Scientist: A phenylalanine sits in a loop of this target, Lactococcin 972 family bacteriocin from Bacillales, beside strands rich in acidic residues. The binder is a nanobody, numbered sequentially rather than by an antibody scheme.

The target sequence is: MFKFKTIAAGVLALGLLASNSTAFAYSSSGQTFTKSWEKSSTGTNWVINYGFNDLFINEDYTHTKHMTRSHIAQVVNGNGSHADSDKAGNWAGIEVTHKGSTIYYYIK

The starting nanobody is: EVQLVESGGGLVQPGRSLTLSCAASGFTIKDSPTGWYRQAPGKQRELVAAIKDDGIRYADSVKGRFTISRDNAKNSIYLQMNSLRPEDTALYYCAAKGWRGREVYWGQGTQVTVSS

In silico complex, binder last:
Amino acid sequence: MFKFKTIAAGVLALGLLASNSTAFAYSSSGQTFTKSWEKSSTGTNWVINYGFNDLFINEDYTHTKHMTRSHIAQVVNGNGSHADSDKAGNWAGIEVTHKGSTIYYYIK
Amino acid sequence: EVQLVESGGGLVQPGRSLTLSCAASGFTIKDSPTGWYRQAPGKQRELVAAIKDDGIRYADSVKGRFTISRDNAKNSIYLQMNSLRPEDTALYYCAAKGWRGREVYWGQGTQVTVSS
Repeated sequence: MFKFKTIAAGVLALGLLASNSTAFAYSSSGQTFTKSWEKSSTGTNWVINYGFNDLFINEDYTHTKHMTRSHIAQVVNGNGSHADSDKAGNWAGIEVTHKGSTIYYYIK
Repeated sequence: EVQLVESGGGLVQPGRSLTLSCAASGFTIKDSPTGWYRQAPGKQRELVAAIKDDGIRYADSVKGRFTISRDNAKNSIYLQMNSLRPEDTALYYCAAKGWRGREVYWGQGTQVTVSS
């Protein structure tokens, strides 16, 4: 049984079947894809930065860090699900060409 | 160490062409979004052209006149600038986005001056 943490507006925490695992979900609700923006959220030992980047090609991105566990940064957009993982203490990051009107971002 | 080194700027007459080159070291250029920015005196730095494996983007003001290209074997990008106008006068920067990072790497800039 997973323990969920509910985060601020545009946020959905999802549980996994694996015990002691927690995933947090965020969405692009309220955002446009015409200028760069970034949002951040934190937990006890982790951070997620997610958003939209127009510096070069338009991209949707998720960057995560977890100080005590390996973790996954995930973006789900109009081109599907995209993820990157890394070890405790390292940043994981995924940046993909933007597509779609509602984008979802996860730390797992 | 990441480095971006621009070359090819100069003084040219309106209607003429120039090719800018940018050699990258310290990272593999095909793995990152890269491109060209420019800044005229008193103006904000603006994107001119960008390239990544699955796309190319141009500013509206240069569309149809400028062409960005990439040579992965030379770890370099290029900007072919045709039909140059006085308003294209600016310091042109090569730029690249850091992999998994939140950084943008900038070159030193190469000056392009279009004047009769």

How do they meet?

Colleague: Every structure and binding effect here comes from a computer model's assessment of the interface, and none is measured. That phenylalanine, target F56, is surrounded by binder P33, Y37, A50, A95, K97 and V104, while binder Y37 and R57 hydrogen-bond to the loop's backbone. Salt bridges join binder K52 to target E59, K97 to E95, R100 to D84 and D86, and R102 to E38.

Scientist: The first step makes G55V in the binder's CDR2 and R100K in CDR3. What happens?

Colleague: The pair gives a predicted gain and becomes the running best. Valine rests against target I57, which glycine only grazes. Lysine keeps the salt bridges to target D84 and D86, adds backbone-mediated hydrogen bonds with H63 and W91, and contacts A92. Binder Y37 stops packing against target F56. Either substitution could supply the benefit.

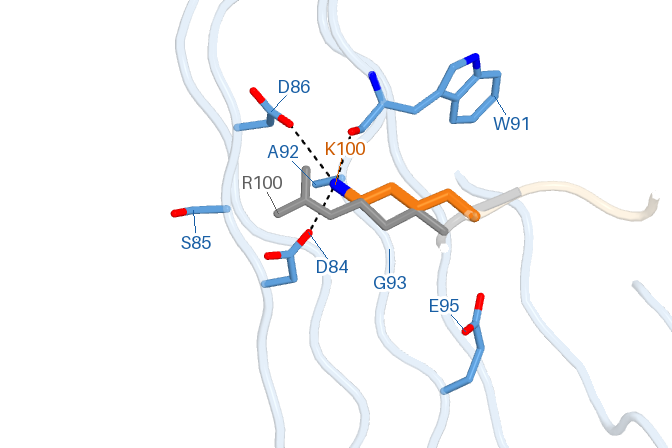
R100K is shown with the old side chain gray, the new one orange, and target residues including D84, D86 and W91 blue. The close-ups each come from a single predicted structure, whose polar contacts are dashed; the text goes by what most predictions agree on, which may be fewer bonds.

Scientist: What about W99R and R102L, both in CDR3?

Colleague: They are predicted to strengthen binding, and both carry forward. Neither residue at binder position 99 holds a stable contact here. Position 102 trades its salt bridge with target E38 for packing against H63 and W91, rings that plausibly suit a nonpolar leucine. The two contributions cannot be separated.

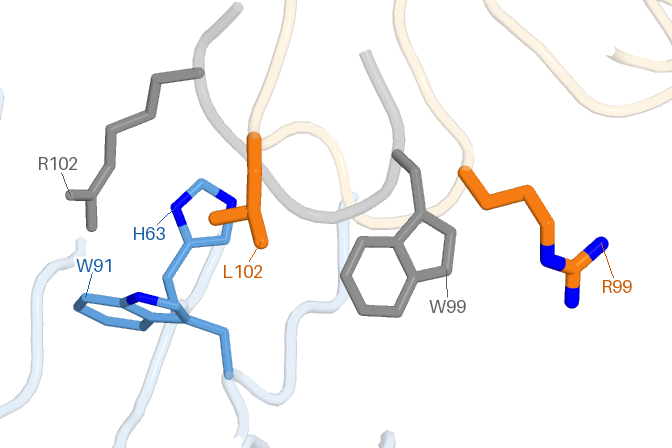
R102L and W99R appear with target H63 and W91, the old binder overlaid on the new pose.

Scientist: How do K97M and K100H fare in that same loop?

Colleague: They bring a predicted loss, so the running best stands. Methionine lies against target L55 and F56 but cannot form lysine's salt bridges with E59 and E95. Histidine contacts target H63 and G93 without bridging to D84 and D86, and binder L102 leaves both its rings. Removing positive charge from an acidic interface is a likely cause.

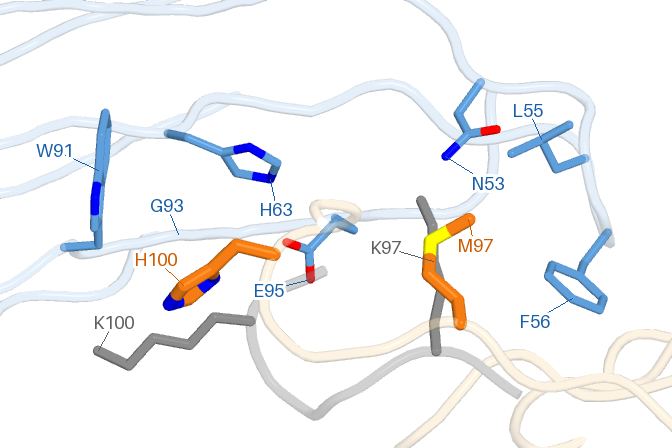
K97M and K100H are shown with target L55, F56, H63, G93 and E95.

Scientist: And I51L in CDR2 with A95F in CDR3?

Colleague: The predicted loss is large. In the running best, binder I51 only skims target I57, while binder A95 sits against target F56. The variant has no reliable placement, so its contacts are unknown. A phenyl ring may crowd the space that F56 occupies, though I51L could contribute.

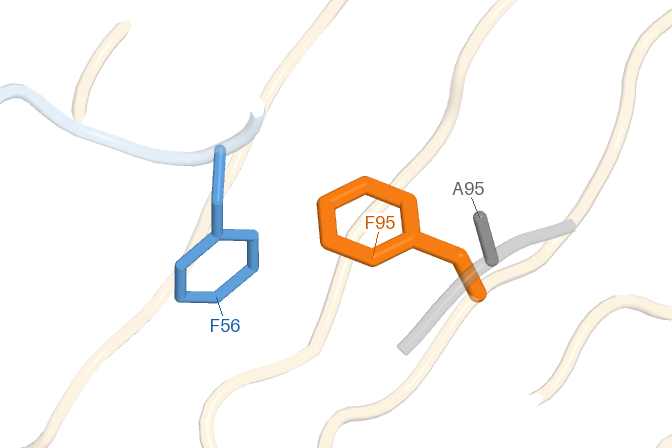
A95F is shown beside target F56.

Scientist: What comes of K52V in CDR2 together with K97H?

Colleague: Binding is predicted to weaken sharply. Valine retains contact with target I57 but gives up the salt bridge to E59 and a hydrogen bond to the E95 backbone. Histidine stays against target F56 without pairing with either glutamate. Binder K100 also loses its bond to target H63, and binder L102 leaves target W91. Packing alone apparently cannot replace these polar links.

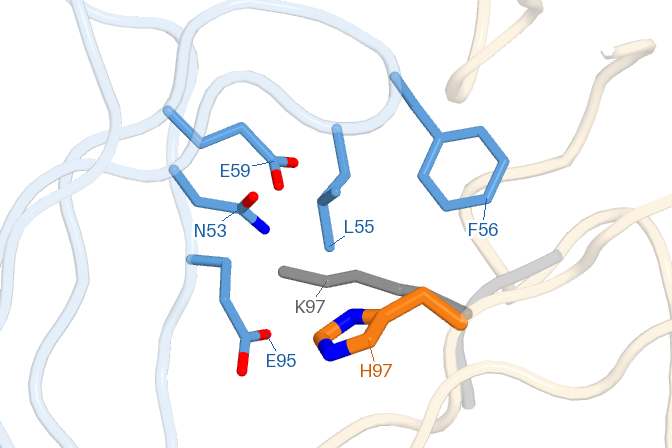
K97H appears among target N53, L55, F56, E59 and E95.

Scientist: Suppose the step is A50L in CDR2 and A96L in CDR3?

Colleague: That yields a large predicted loss. Binder A50 normally nestles against target F56, which binder A96 scarcely reaches. With both leucines, no trustworthy bound arrangement emerges. Excess bulk around the phenylalanine is a reasonable guess, but there are no new contacts to check it against.

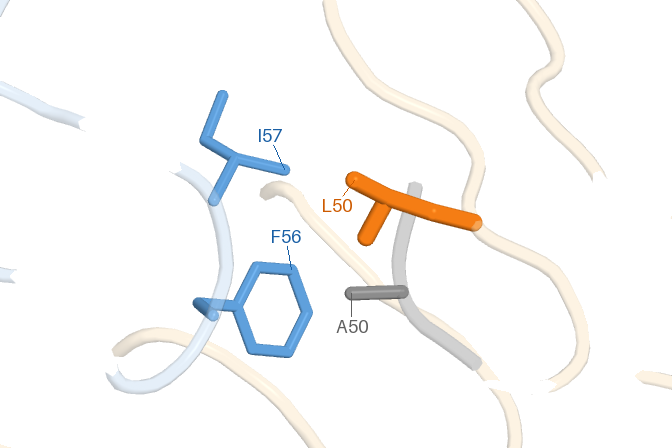
A50L is shown with target F56 and I57.

Scientist: What do V55S and K100R do?

Colleague: They are predicted to weaken binding greatly. Serine still meets target I57, though with less nonpolar surface. Arginine lies against target W91 and lacks lysine's salt bridges and hydrogen bonds, while binder L102 moves from target H63 and W91 to S36. Arginine does reach both aspartates in the starting design, so its fit seems to depend on the surrounding sequence.

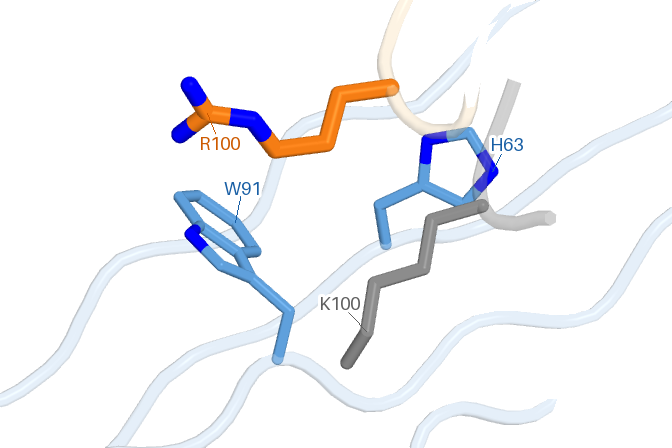
K100R appears with target H63 and W91, the old binder superimposed on the new pose.

Scientist: How about P33K in CDR1 and R57L in CDR2?

Colleague: A large predicted loss follows. Lysine keeps proline's contact with target F56 and adds salt bridges to E59 and E95. Leucine still touches target I57 but drops arginine's hydrogen bonds to N58 and the backbone of D54 and F56. Binder K52 and V55 also come away from target I57. The added charge pairs seem unable to offset a looser hold on the loop.

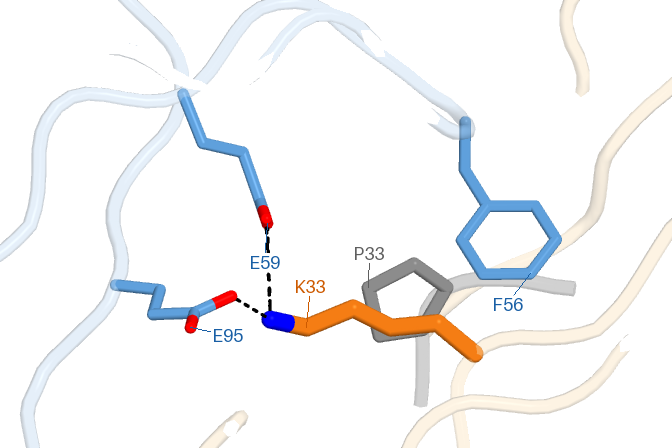
P33K is shown with target F56, E59 and E95.

Scientist: And R57I, paired with G101D in CDR3?

Colleague: This step is predicted to weaken binding. Isoleucine preserves packing with target I57 but cannot donate arginine's hydrogen bonds. Aspartate, like glycine, hardly reaches target H63 and E95, although its charge might repel the latter. Consistent with that, binder K52 loses its hydrogen bond to target E95 and binder K97 its salt bridge there.

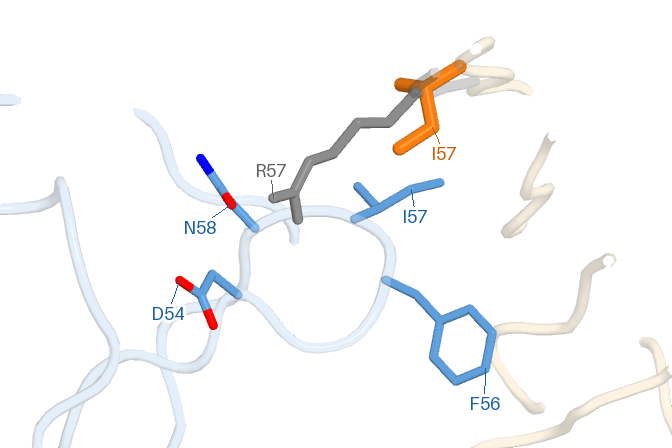
R57I appears beside target D54, F56, I57 and N58.

Scientist: What is the effect of I51T and V55I in CDR2?

Colleague: Predicted binding is essentially unchanged, and neither is kept. Threonine, like the isoleucine it replaces, only brushes target I57. Binder I55 maintains packing with that residue and extends to target T97. There seems to be room for a slightly larger side chain, with no evident reward.

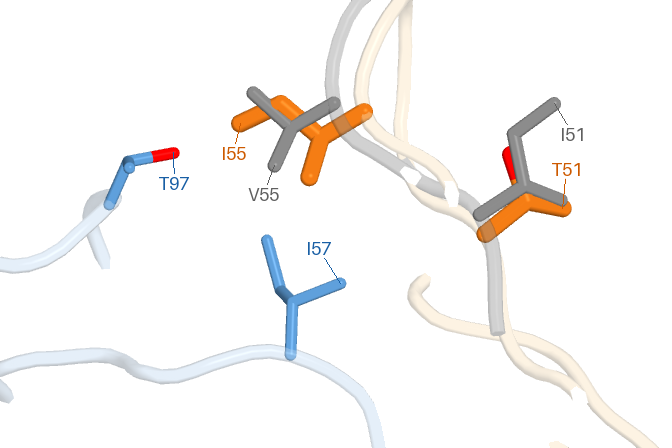
V55I and I51T are shown with target I57 and T97.

Scientist: What does K100H do alone?

Colleague: It produces a predicted loss. Histidine leans on target W91, giving up the salt bridges to D84 and D86, the hydrogen bonds with H63 and W91, and the packing against A92 and G93. Binder L102 loses target W91 too. This isolates position 100, where a long, charged lysine appears to suit the aspartates better than a shorter, mostly neutral ring.

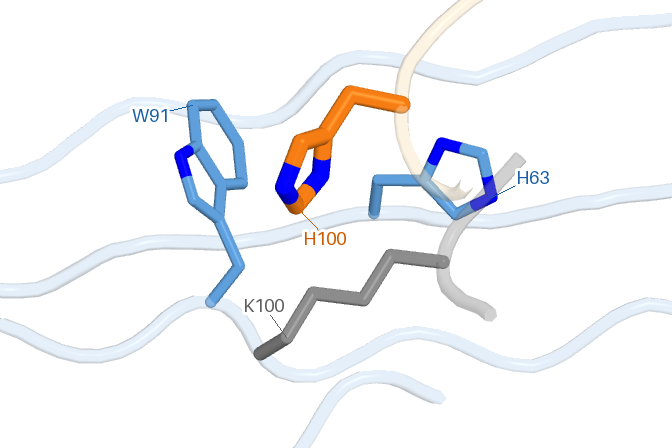
K100H appears with target H63 and W91, the old binder laid over the new pose.

Scientist: And R57Y by itself?

Colleague: Binding is predicted to weaken greatly. Tyrosine makes only glancing contact with target I57 and none of arginine's hydrogen bonds to D54, F56 and N58. New packing between binder L47 and target F56 does not compensate. Arginine's branched tip can donate to several acceptors at once, which probably explains why even a polar aromatic is a poor replacement.

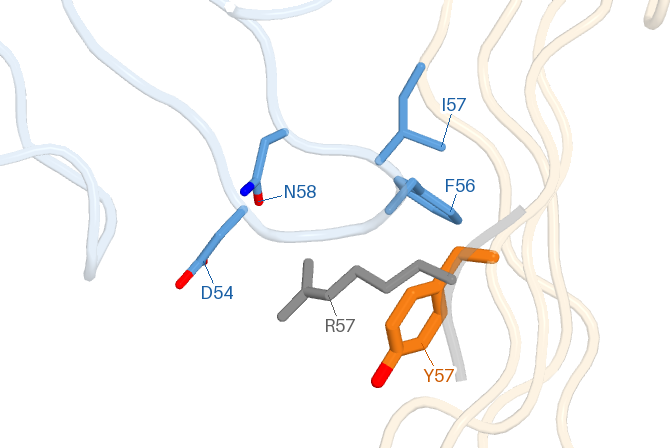
R57Y is shown with target D54, F56, I57 and N58.

Scientist: Where do K97H and V104M, both in CDR3, lead?

Colleague: To a predicted loss. Both new side chains still touch target F56, but histidine forfeits the salt bridges with E59 and E95, and methionine lacks valine's contact with target L55. Lost charge, altered packing or both could be responsible.

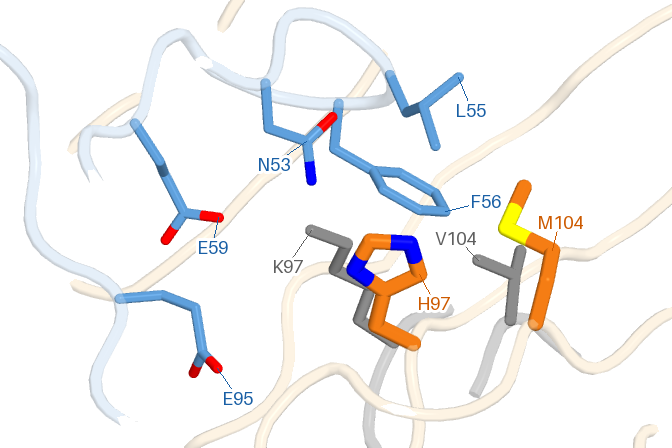
K97H and V104M appear with target N53, L55, F56, E59 and E95.

Scientist: What if R57A accompanies A95F?

Colleague: The result is a large predicted loss, with no dependable pose to inspect. Alanine cannot make arginine's side-chain hydrogen bonds to the target loop, and phenylalanine adds bulk where a methyl group meets target F56. Both designs containing A95F lack a clear placement, which suggests crowding, although neither isolates it.

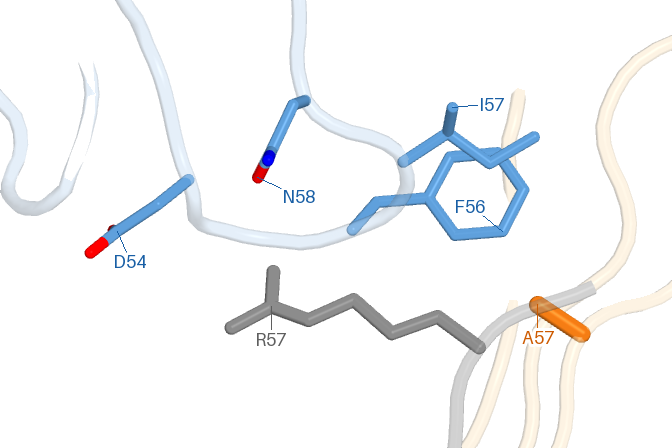
R57A is shown beside target D54, F56, I57 and N58.

Scientist: How does the binder respond to K97Q and K100G?

Colleague: Its binding is predicted to weaken substantially, and the pose shifts. Glutamine remains against target F56 and hydrogen-bonds to N53, but the salt bridges to E59 and E95 disappear. Glycine retains none of lysine's contacts, and binder L102 parts from target H63 and W91. Together, the lysines may hold CDR3 against the acidic strands.

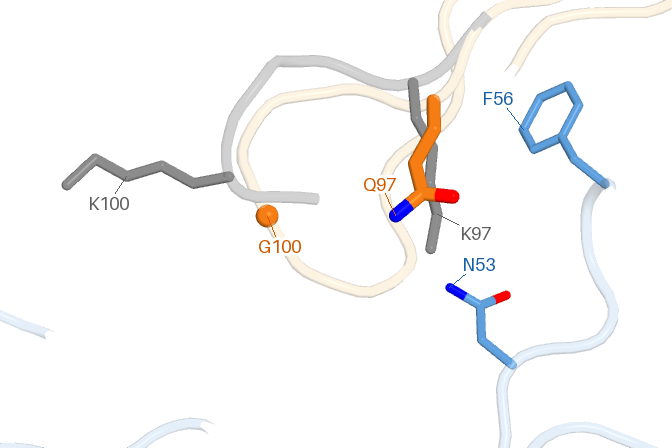
K100G and K97Q appear with target N53 and F56, the old binder overlaid on the new pose.

Scientist: What about K30R in CDR1 with G101R?

Colleague: The prediction is about level, so the running best stays. Binder position 30 makes no lasting contact either way. Where glycine only skirts target H63 and E95, arginine settles against W91, which binder L102 vacates. Binder R99 bonds to the target G93 backbone and takes over the E95 salt bridge from binder K97. These exchanges may simply cancel.

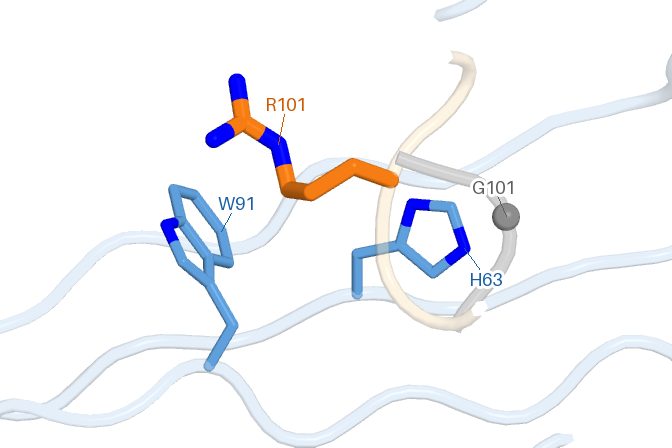
G101R is shown with target H63 and W91, the old binder superimposed on the new pose.

Scientist: And G101S on its own?

Colleague: It gives a predicted gain and joins the running best. Serine touches target H63 and E95 as faintly as glycine does, so its own contacts do not explain the result. Binder Y37 and L47 gain packing against target F56, and binder R99 bonds to the target G93 backbone. Meanwhile, binder K97 loses its salt bridge to target E95, and binder K100 and L102 lose their links to target H63. Serine's more restricted backbone may favor a different CDR3 shape.

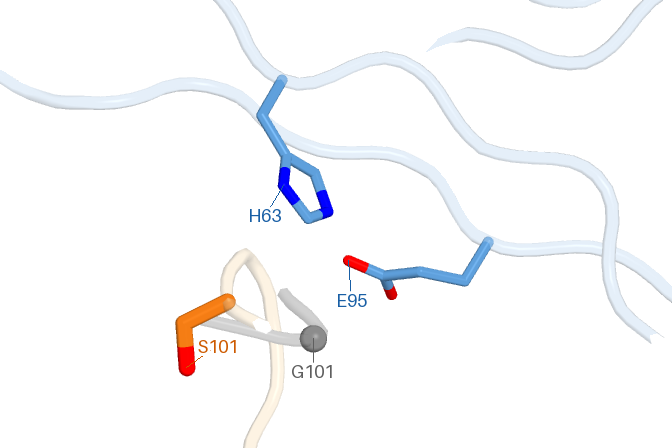
G101S appears with target H63 and E95.

Scientist: Which design comes out best overall?

Colleague: The one carrying G55V, W99R, R100K, G101S and R102L. It shows a large predicted gain over the start, with a confidently modelled interface.

Its sequence is: EVQLVESGGGLVQPGRSLTLSCAASGFTIKDSPTGWYRQAPGKQRELVAAIKDDVIRYADSVKGRFTISRDNAKNSIYLQMNSLRPEDTALYYCAAKGRKSLEVYWGQGTQVTVSS

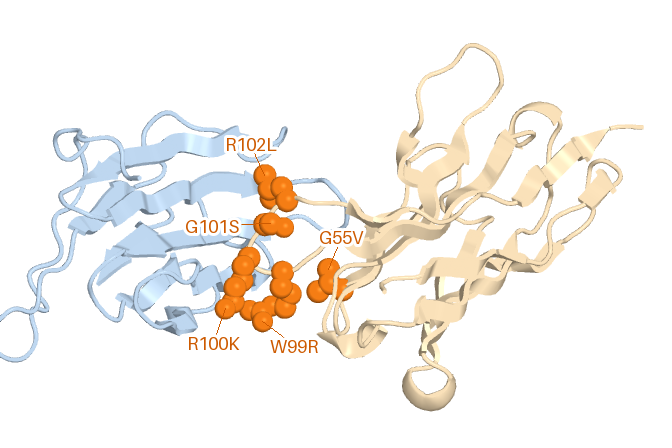
The whole final complex shows the target in pale blue and the binder in pale orange, with side chains that differ from the start as orange spheres.

Scientist: So what does this target want from a binder?

Colleague: The predictions favor a close-fitting pocket for target F56, lined by binder P33, Y37, L47, A50, A95, K97 and V104, with positions 50 and 95 kept small. They favor arginine at binder position 57 to hydrogen-bond with the target loop, and a modest nonpolar side chain at 55, such as valine or isoleucine, against target I57 and T97.

Along the acidic strands, they favor well-placed positive charge: binder K52 at target E59, K100 at D84 and D86, and R99 at E95. Lysine also looks preferable at binder 97, although its replacements all come with other substitutions and its salt bridges are absent from the final design. Serine is favored at 101, probably indirectly, and the neighboring L102 ends up against target N53 and Y61.

The clearest things to avoid are replacing binder R57 or K100, since a single substitution at each is predicted to weaken binding. Paired substitutions also argue against adding bulk around target F56, or accepting new salt bridges at the expense of hydrogen bonds to its loop.